# Reading an antibody interface against a UPF0235 protein

The target is UPF0235 protein D6678_06625 from a Zetaproteobacteria bacterium, and the binder is an antibody Fv.

Target sequence: MVALSEGKDGVYVHVHAQPGARRVAVCGVHGDAIKVSIREAAEGGKANAAIIRLFSELLDVPKRDIDLVSGKGSRRKRLFIRGESRMLVPALMRMVDEA

Starting design: VH: QVQLVQSGAEVKKPGASVKVSCKASGYTFDGNSVSWVRQAPGQGLEWMGVIKKYFPENYAQKLQGRVTMTTDTSTSTAYMELRSLRSDDTAVYYCARATYYYMDVWGQGTTVTVSS VL: DIQMTQSPSSLSASVGDRVTITCRASEDIRNFLSWYQQKPGKAPKLLIYAAEFLQTGVPSRFSGSGSGTDFTLTISSLQPEDFATYYCQQLRRRSTFGQGTKLEIK

Modelled complex:
Amino acid sequence: MVALSEGKDGVYVHVHAQPGARRVAVCGVHGDAIKVSIREAAEGGKANAAIIRLFSELLDVPKRDIDLVSGKGSRRKRLFIRGESRMLVPALMRMVDEA
Amino acid sequence: QVQLVQSGAEVKKPGASVKVSCKASGYTFDGNSVSWVRQAPGQGLEWMGVIKKYFPENYAQKLQGRVTMTTDTSTSTAYMELRSLRSDDTAVYYCARATYYYMDVWGQGTTVTVSS
Amino acid sequence: DIQMTQSPSSLSASVGDRVTITCRASEDIRNFLSWYQQKPGKAPKLLIYAAEFLQTGVPSRFSGSGSGTDFTLTISSLQPEDFATYYCQQLRRRSTFGQGTKLEIK
């Protein structure tokens, strides 16, 4: 089950990233994290930027409102996404339901 | 201005196929999903399916095996093809821009008539 | 599939009346529910999303409430332009619409 937690003015979510993949996709869950694939290689900042861009597109949220708060060198990352949790939590759960 | 413009009316015989187009303008199509909805004469709205970037296509159970939805990002156009047409497929077919929460911009509708 | 049942199927009312339309889901859909207005010959228009949020440009006399399985659309004071058919839609999975509620002038 995906672990979501409300923070001040936003939502924390864990992401499990598969870098260097053939395609960009939402792949379901990995433990309590949303599992995604991206084309970019694991490090050099490009993978992290790609994760932020992906969630920006998925949620229709500006990139500046998405922070990578931990896991910069790890496949398990934690994002903080600014916005109203009544909007963000359903959208994040829908991603899981549809993957 | 954000706009979805659909192809014109079609008249088909039972057993044929129809492919309806939906051209987007006024926004970046590549990152947005498209859903299809139909409405038979005098009836309610029936969700047909959605094509979303980064997800598998998702179709209404009733239409599995008969419907295919595709997109062409180079022309900002979505397509819906319905095969093995029957008279009860007579309807107005709508495309709509879908987000994770709602369907906010709708095409004008395409009338498909299936008659012998 | 998740069935959506609207009540009533039709309703007669006068300008100025308060109108309530309900929608029930066959299983928990959290707040993945939207409401649409449709006039004859026109595409549907989004009114309410995520059960309670008013779409930009929609008059404040429209409001939505509910979560889980039971949802309500309220029009606090009917105007002439509100006579239409209203649909709820669940968006949790493999989306479905309610059967519609036709709101007619008395």

H: and L: mark the heavy and light chains, each numbered sequentially, and unprefixed residues belong to the target. All structures and outcomes here are model predictions, untested by experiment.

The starting design lies across a helix running from R86 to E98. CDR-L1 and CDR-L2 cover its early turns, both CDR3 loops meet R94, and CDR-H2 reaches from E98 to a strand at V26 and a second helix carrying E57. This design is our first lead, and each mutant is built on and compared with the current lead.

## The heavy-chain loops and the helix around R94

Problem: How would H:N58→K + H:Y101→N change the interaction with the target?

Solution: It would strengthen it, the model predicts, and this mutant becomes the current lead. H:N58 has no steady contact, whereas the longer lysine packs on E98 and hydrogen-bonds to the D97 backbone. Position H:101 trades M87 and A91 for R94, while H:Y100 loses L58. A positive charge plausibly suits the helix's acidic end, but neither mutation can take sole credit.

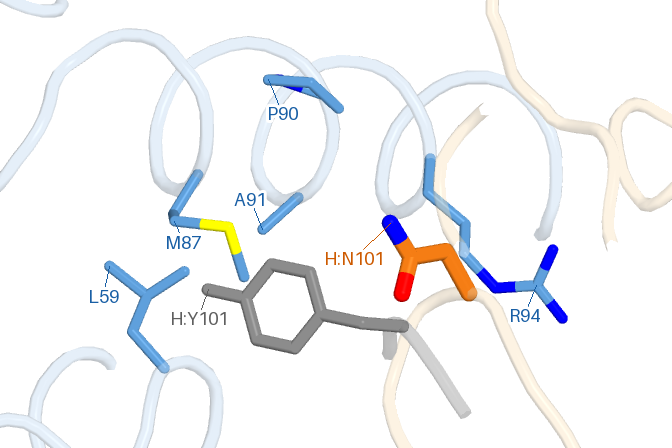
H:Y101→N near M87, A91 and R94, with the old side chain gray, the new one orange and target residues blue. Each close-up shows one of several predicted models, with close polar atoms joined by dashes; the discussion ignores those that don't recur across predictions.

Problem: After H:F29→L + H:Y100→M, does predicted binding go down?

Solution: No, it stays level, so the lead stands. Neither side chain at H:29 steadily touches the target. The flexible H:M100 keeps tyrosine's A91 contact and backbone hydrogen bond to R94, and adds packing on R94 and M95 without evident benefit.

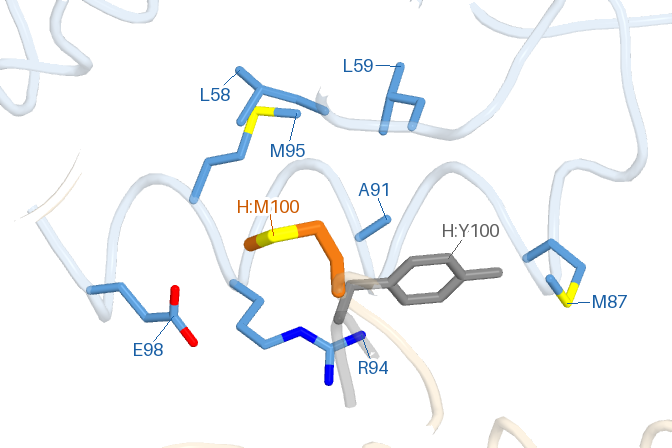
H:Y100→M near A91, R94 and M95.

Problem: Would the binder bind better or worse after H:K52→S?

Solution: Far worse, by prediction. In CDR-H2, H:K52 packs on E98 and forms a salt bridge with it. The mutant has no reliable pose, but short, neutral serine presumably cannot replace that pairing.

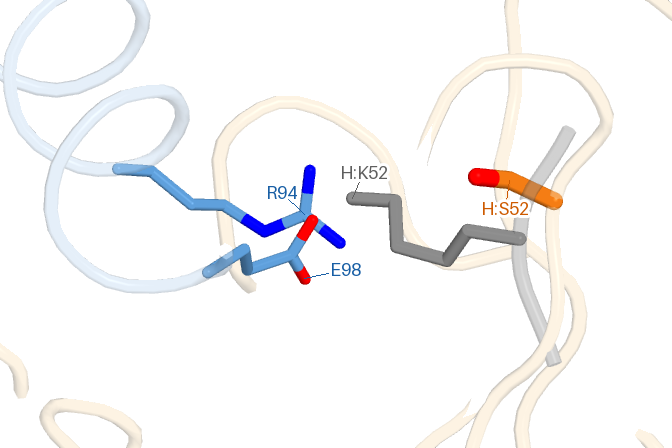
H:K52→S near R94 and E98.

## The acidic residues and the patch beside V26

Problem: How would H:D30→S + L:R92→L change the interaction?

Solution: It likely wouldn't change predicted binding, and we keep the lead. H:S30 grazes E57, where the aspartate had no steady contact. Leucine gives up L:R92's salt bridge and only brushes D97, but neighboring L:R93 now packs there, perhaps compensating.

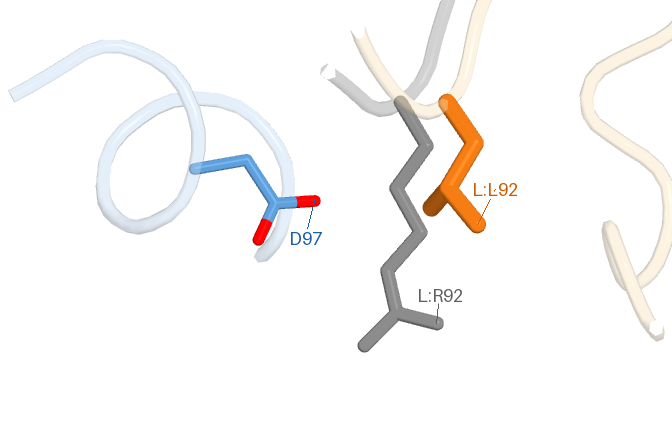
L:R92→L beside D97.

Problem: Does H:Y54→V lower predicted binding?

Solution: Yes, sharply. H:Y54 packs on V24, L54, E57 and L58, hydrogen-bonds to E57, and pairs backbone to backbone with V26. The model cannot place the mutant confidently. Valine probably lacks the shape to span this patch, and it has no hydroxyl.

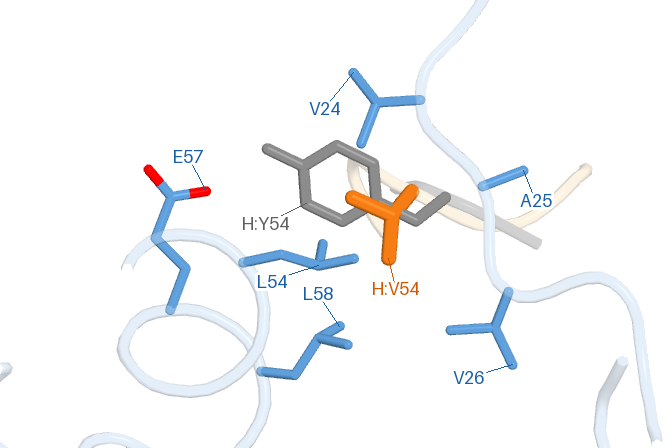
H:Y54→V among V24, V26, L54, E57 and L58.

Problem: Would the binder fare better or worse with H:F55→N?

Solution: Much worse, in the model. H:F55 nestles among V26, L58, M95, E98 and A99, a mostly nonpolar site. No dependable pose emerges for asparagine, whose small polar amide is likely a poor substitute for the ring.

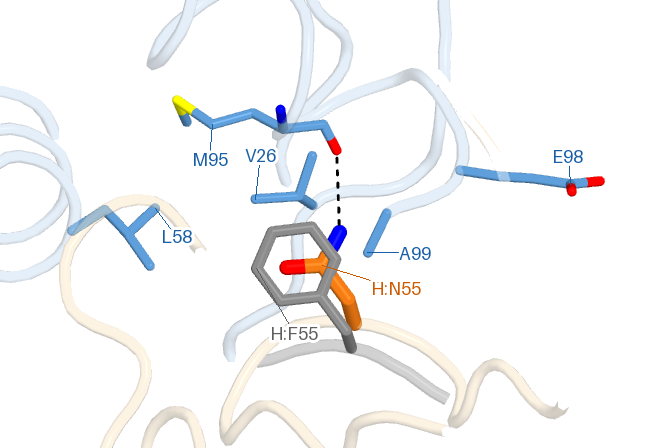
H:F55→N among V26, L58, M95, E98 and A99.

## The light chain along the helix

Problem: What would L:R30→K do to the interaction?

Solution: It would weaken it, by prediction. L:R30 in CDR-L1 forms a salt bridge with D97. Lysine keeps the charge, yet its pose is uncertain, so positive charge alone seems not to be what this position needs.

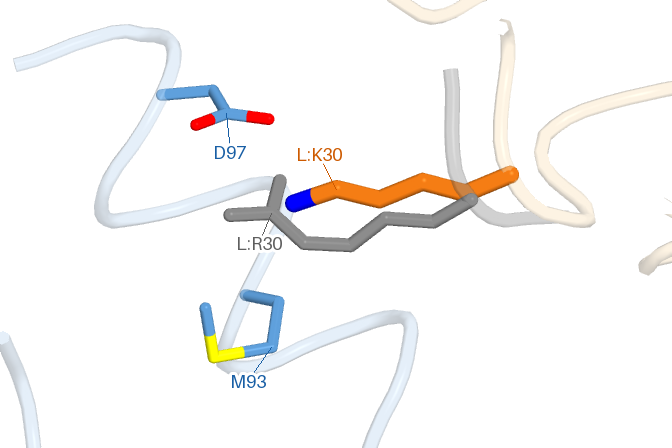
L:R30→K near M93 and D97.

Problem: After L:Y49→F + L:L91→Y, does binding go down?

Solution: Yes, it is predicted to fall. Framework residue L:Y49 rests on M87, and L:L91 only skims R94. One mutation removes a hydroxyl and the other adds bulk. Crowding near R94 is conceivable, but without a trustworthy pose the cause remains open.

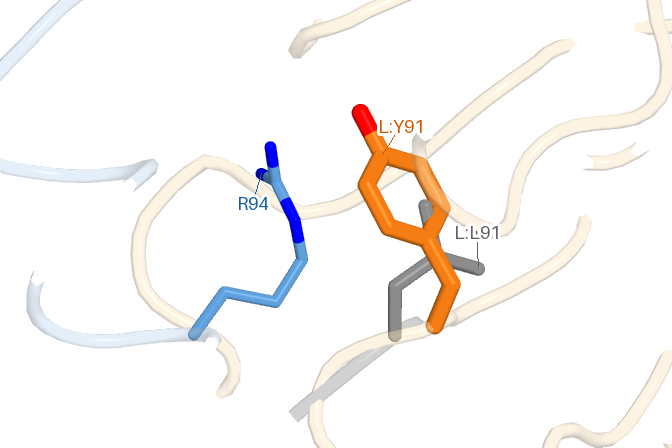
L:L91→Y beside R94.

Problem: Would the binder do better or worse after L:R30→L + L:F32→L?

Solution: Far better, the model says, making this the current lead. L:L30 exchanges the D97 salt bridge for packing on P90 and M93, while L:L32 keeps the ring's contacts with P90 and R94. L:N31 gains a hydrogen bond to the R86 backbone, and L:A50 meets M87. Leucines plausibly suit this nonpolar stretch of helix, though the credit belongs to the pair.

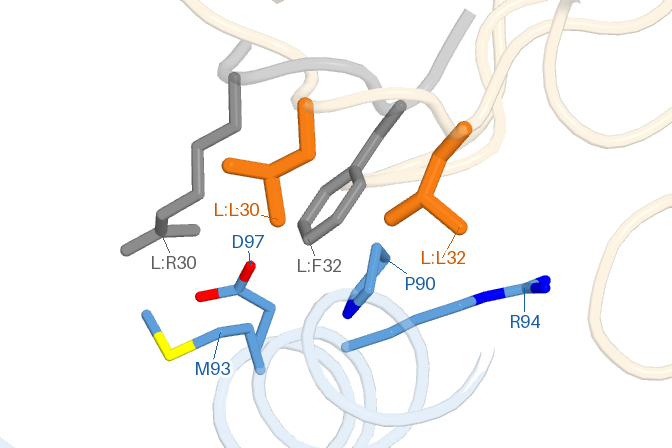
L:R30→L + L:F32→L near P90, M93, R94 and D97.

## CDR-H2 and the E57 helix

Problem: How would H:Y54→V affect the interaction in this new lead?

Solution: It would greatly weaken predicted binding, as before. Tyrosine still touches V24, V26, L54 and E57, and the valine mutant again has no convincing pose. The revised light chain apparently cannot make up the loss.

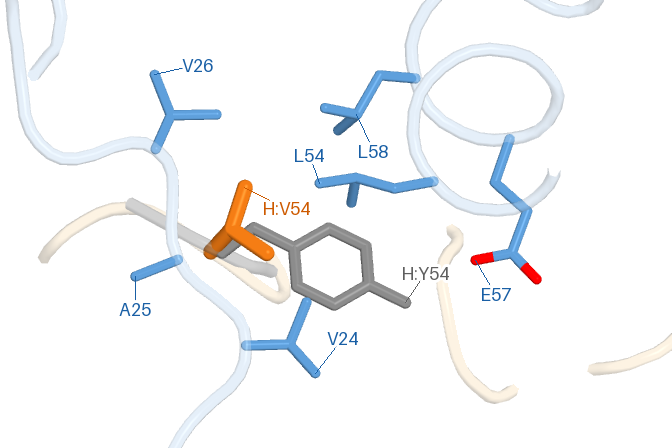
H:Y54→V near V24, V26, L54 and E57.

Problem: Does binding drop after H:K53→Y + H:Y54→E?

Solution: Yes, the predicted drop is large. The pair removes H:K53's salt bridge to E57 along with the H:Y54 ring. Glutamate might also repel E57, but the pose is unreliable and the two effects cannot be separated.

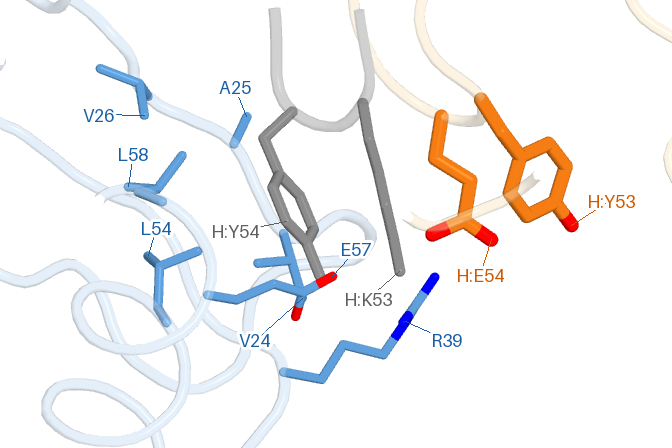
H:K53→Y + H:Y54→E, laid onto the earlier design's pose, near V24, L54 and E57.

Problem: Would the antibody be expected to bind better or worse after H:D30→S + H:Y54→R?

Solution: Far worse, according to the model. Serine removes a negative charge near E57 and makes no steady contact. H:R54 keeps the V26 backbone bond, packs on V24, L54 and L58, and forms a salt bridge with E57. These appealing contacts don't explain the result. Since H:D30→S was tolerated in an earlier pair, suspicion falls on losing the flat aromatic ring.

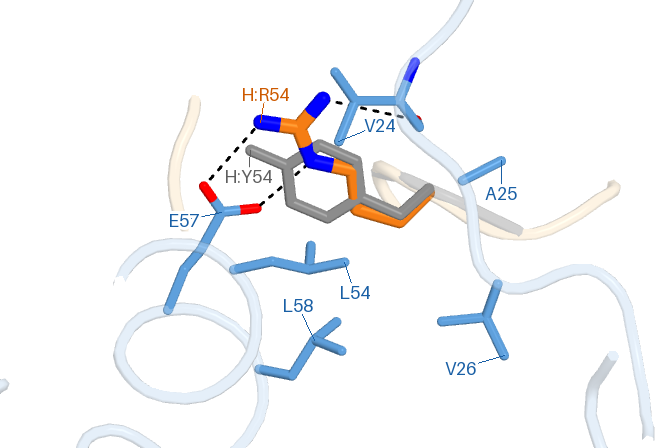
H:Y54→R among V24, V26, L54, E57 and L58.

## The CDR3 loops around R94 and D97

Problem: How would L:R92→G change the interaction?

Solution: It would greatly weaken it, in the prediction. The D97 salt bridge disappears, and glycine hardly reaches R94. L:R93 also loses D97, and L:L30 loses M93. Leucine was tolerated here in a double mutant of an earlier lead, so glycine's flexibility may be unsettling the loop, beyond any loss of charge.

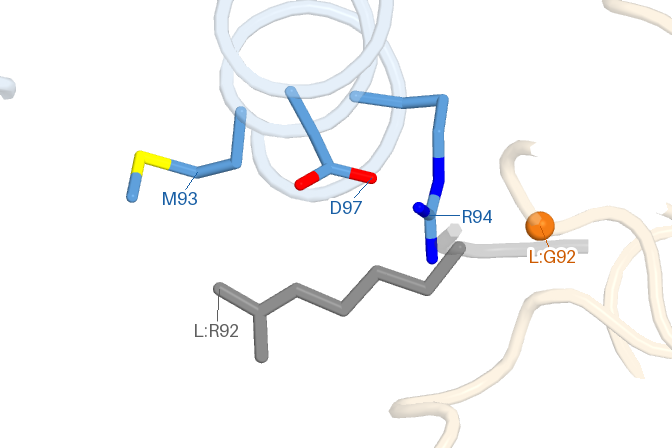
L:R92→G near M93, R94 and D97.

Problem: With H:Y100→M alone, does predicted binding go down?

Solution: Yes, it does. Methionine keeps the backbone hydrogen bond to R94 and adds packing on A91, R94 and M95, so the contacts offer no explanation. The earlier neutral result involved a different lead and a second mutation.

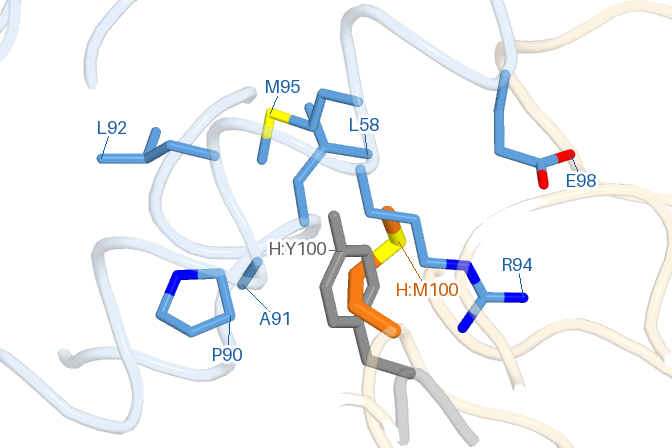
H:Y100→M near A91, R94 and M95.

## Flanking contacts, from R86 to E98

Problem: Would the binder bind better or worse after L:F53→N?

Solution: Better, by prediction, and this becomes the current lead. The ring in CDR-L2 packs on M87, whereas asparagine hydrogen-bonds to R86. L:A50 gains a backbone hydrogen bond to R86, and L:E52 packs against it. A small polar side chain seems to let the loop settle around this arginine.

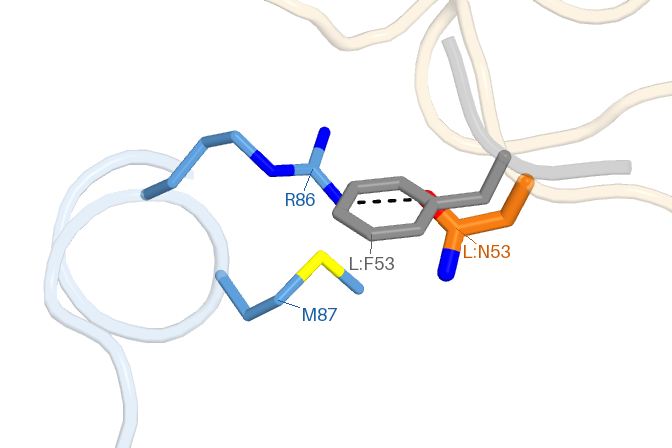
L:F53→N near R86 and M87.

Problem: What would H:T99→N + H:Y100→M do to the interaction?

Solution: It likely wouldn't change modelled binding, so the lead stays. H:N99 just grazes R94, where threonine had no steady contact. H:M100 packs on L59, giving up tyrosine's D60 contact and backbone bond to R94. Methionine's effect appears to depend on its surroundings.

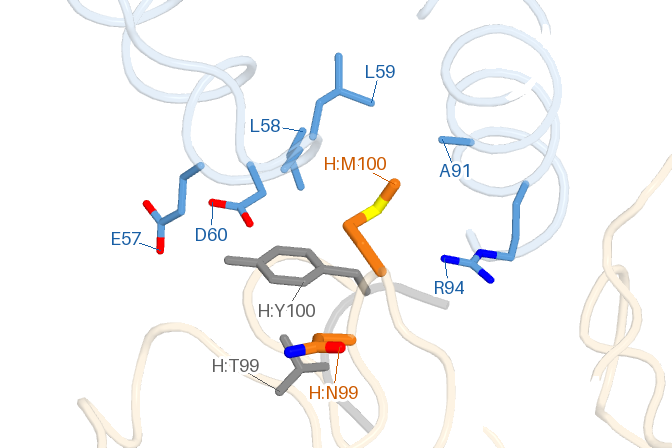
H:T99→N + H:Y100→M near L59, D60 and R94.

Problem: After H:K52→N, does binding go down?

Solution: Yes, the model expects it to. Asparagine makes no steady contact, so the E98 salt bridge is gone. H:K53 also swaps its E57 salt bridge for a backbone hydrogen bond to R23. As with serine, a short neutral residue seems unable to replace lysine, even though lysine sits near the like-charged R94.

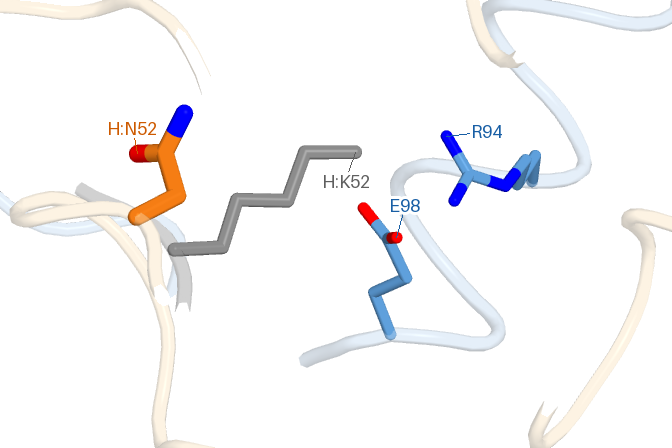
H:K52→N near R94 and E98.

## The whole interface

The best design carries H:N58→K + H:Y101→N + L:R30→L + L:F32→L + L:F53→N. It is predicted to bind far better than the start, with a confidently modelled interface.

Final design: VH: QVQLVQSGAEVKKPGASVKVSCKASGYTFDGNSVSWVRQAPGQGLEWMGVIKKYFPEKYAQKLQGRVTMTTDTSTSTAYMELRSLRSDDTAVYYCARATYNYMDVWGQGTTVTVSS VL: DIQMTQSPSSLSASVGDRVTITCRASEDILNLLSWYQQKPGKAPKLLIYAAENLQTGVPSRFSGSGSGTDFTLTISSLQPEDFATYYCQQLRRRSTFGQGTKLEIK

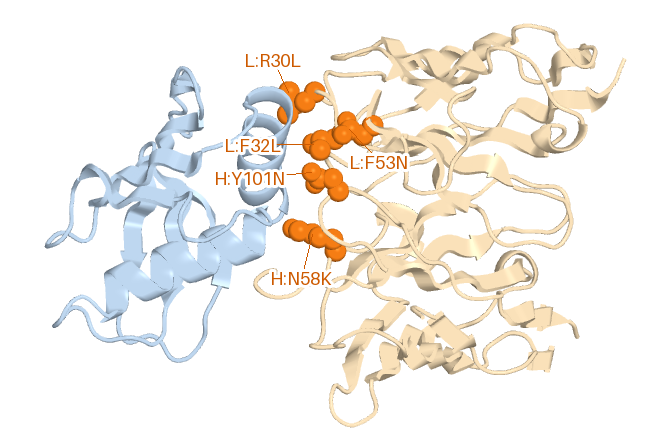
The final complex, with the target pale blue, the binder pale orange and side chains that differ from the start as orange spheres.

The predictions favor an aromatic core in CDR-H2: tyrosine at H:54 across V24, L54 and E57, and phenylalanine at H:55 against V26, L58 and M95. Around it they favor positive residues facing the target's acids, most clearly H:K52 at E98, accompanied by H:K53 at E57, H:K58 at E98, and L:R92 and L:R93 at D97.

Along the helix, they favor the L:L30 and L:L32 pair over P90, M93 and R94, and a small polar L:N53 beside R86. H:N101 meets R94, though its benefit is seen only together with H:K58, and tyrosine remains the safer choice at H:100.

They disfavor replacing either CDR-H2 ring, short neutral residues at H:52, lysine at L:30 and glycine at L:92. An added contact or salt bridge is no guarantee: in these models, the side chain's shape has to suit its patch as well.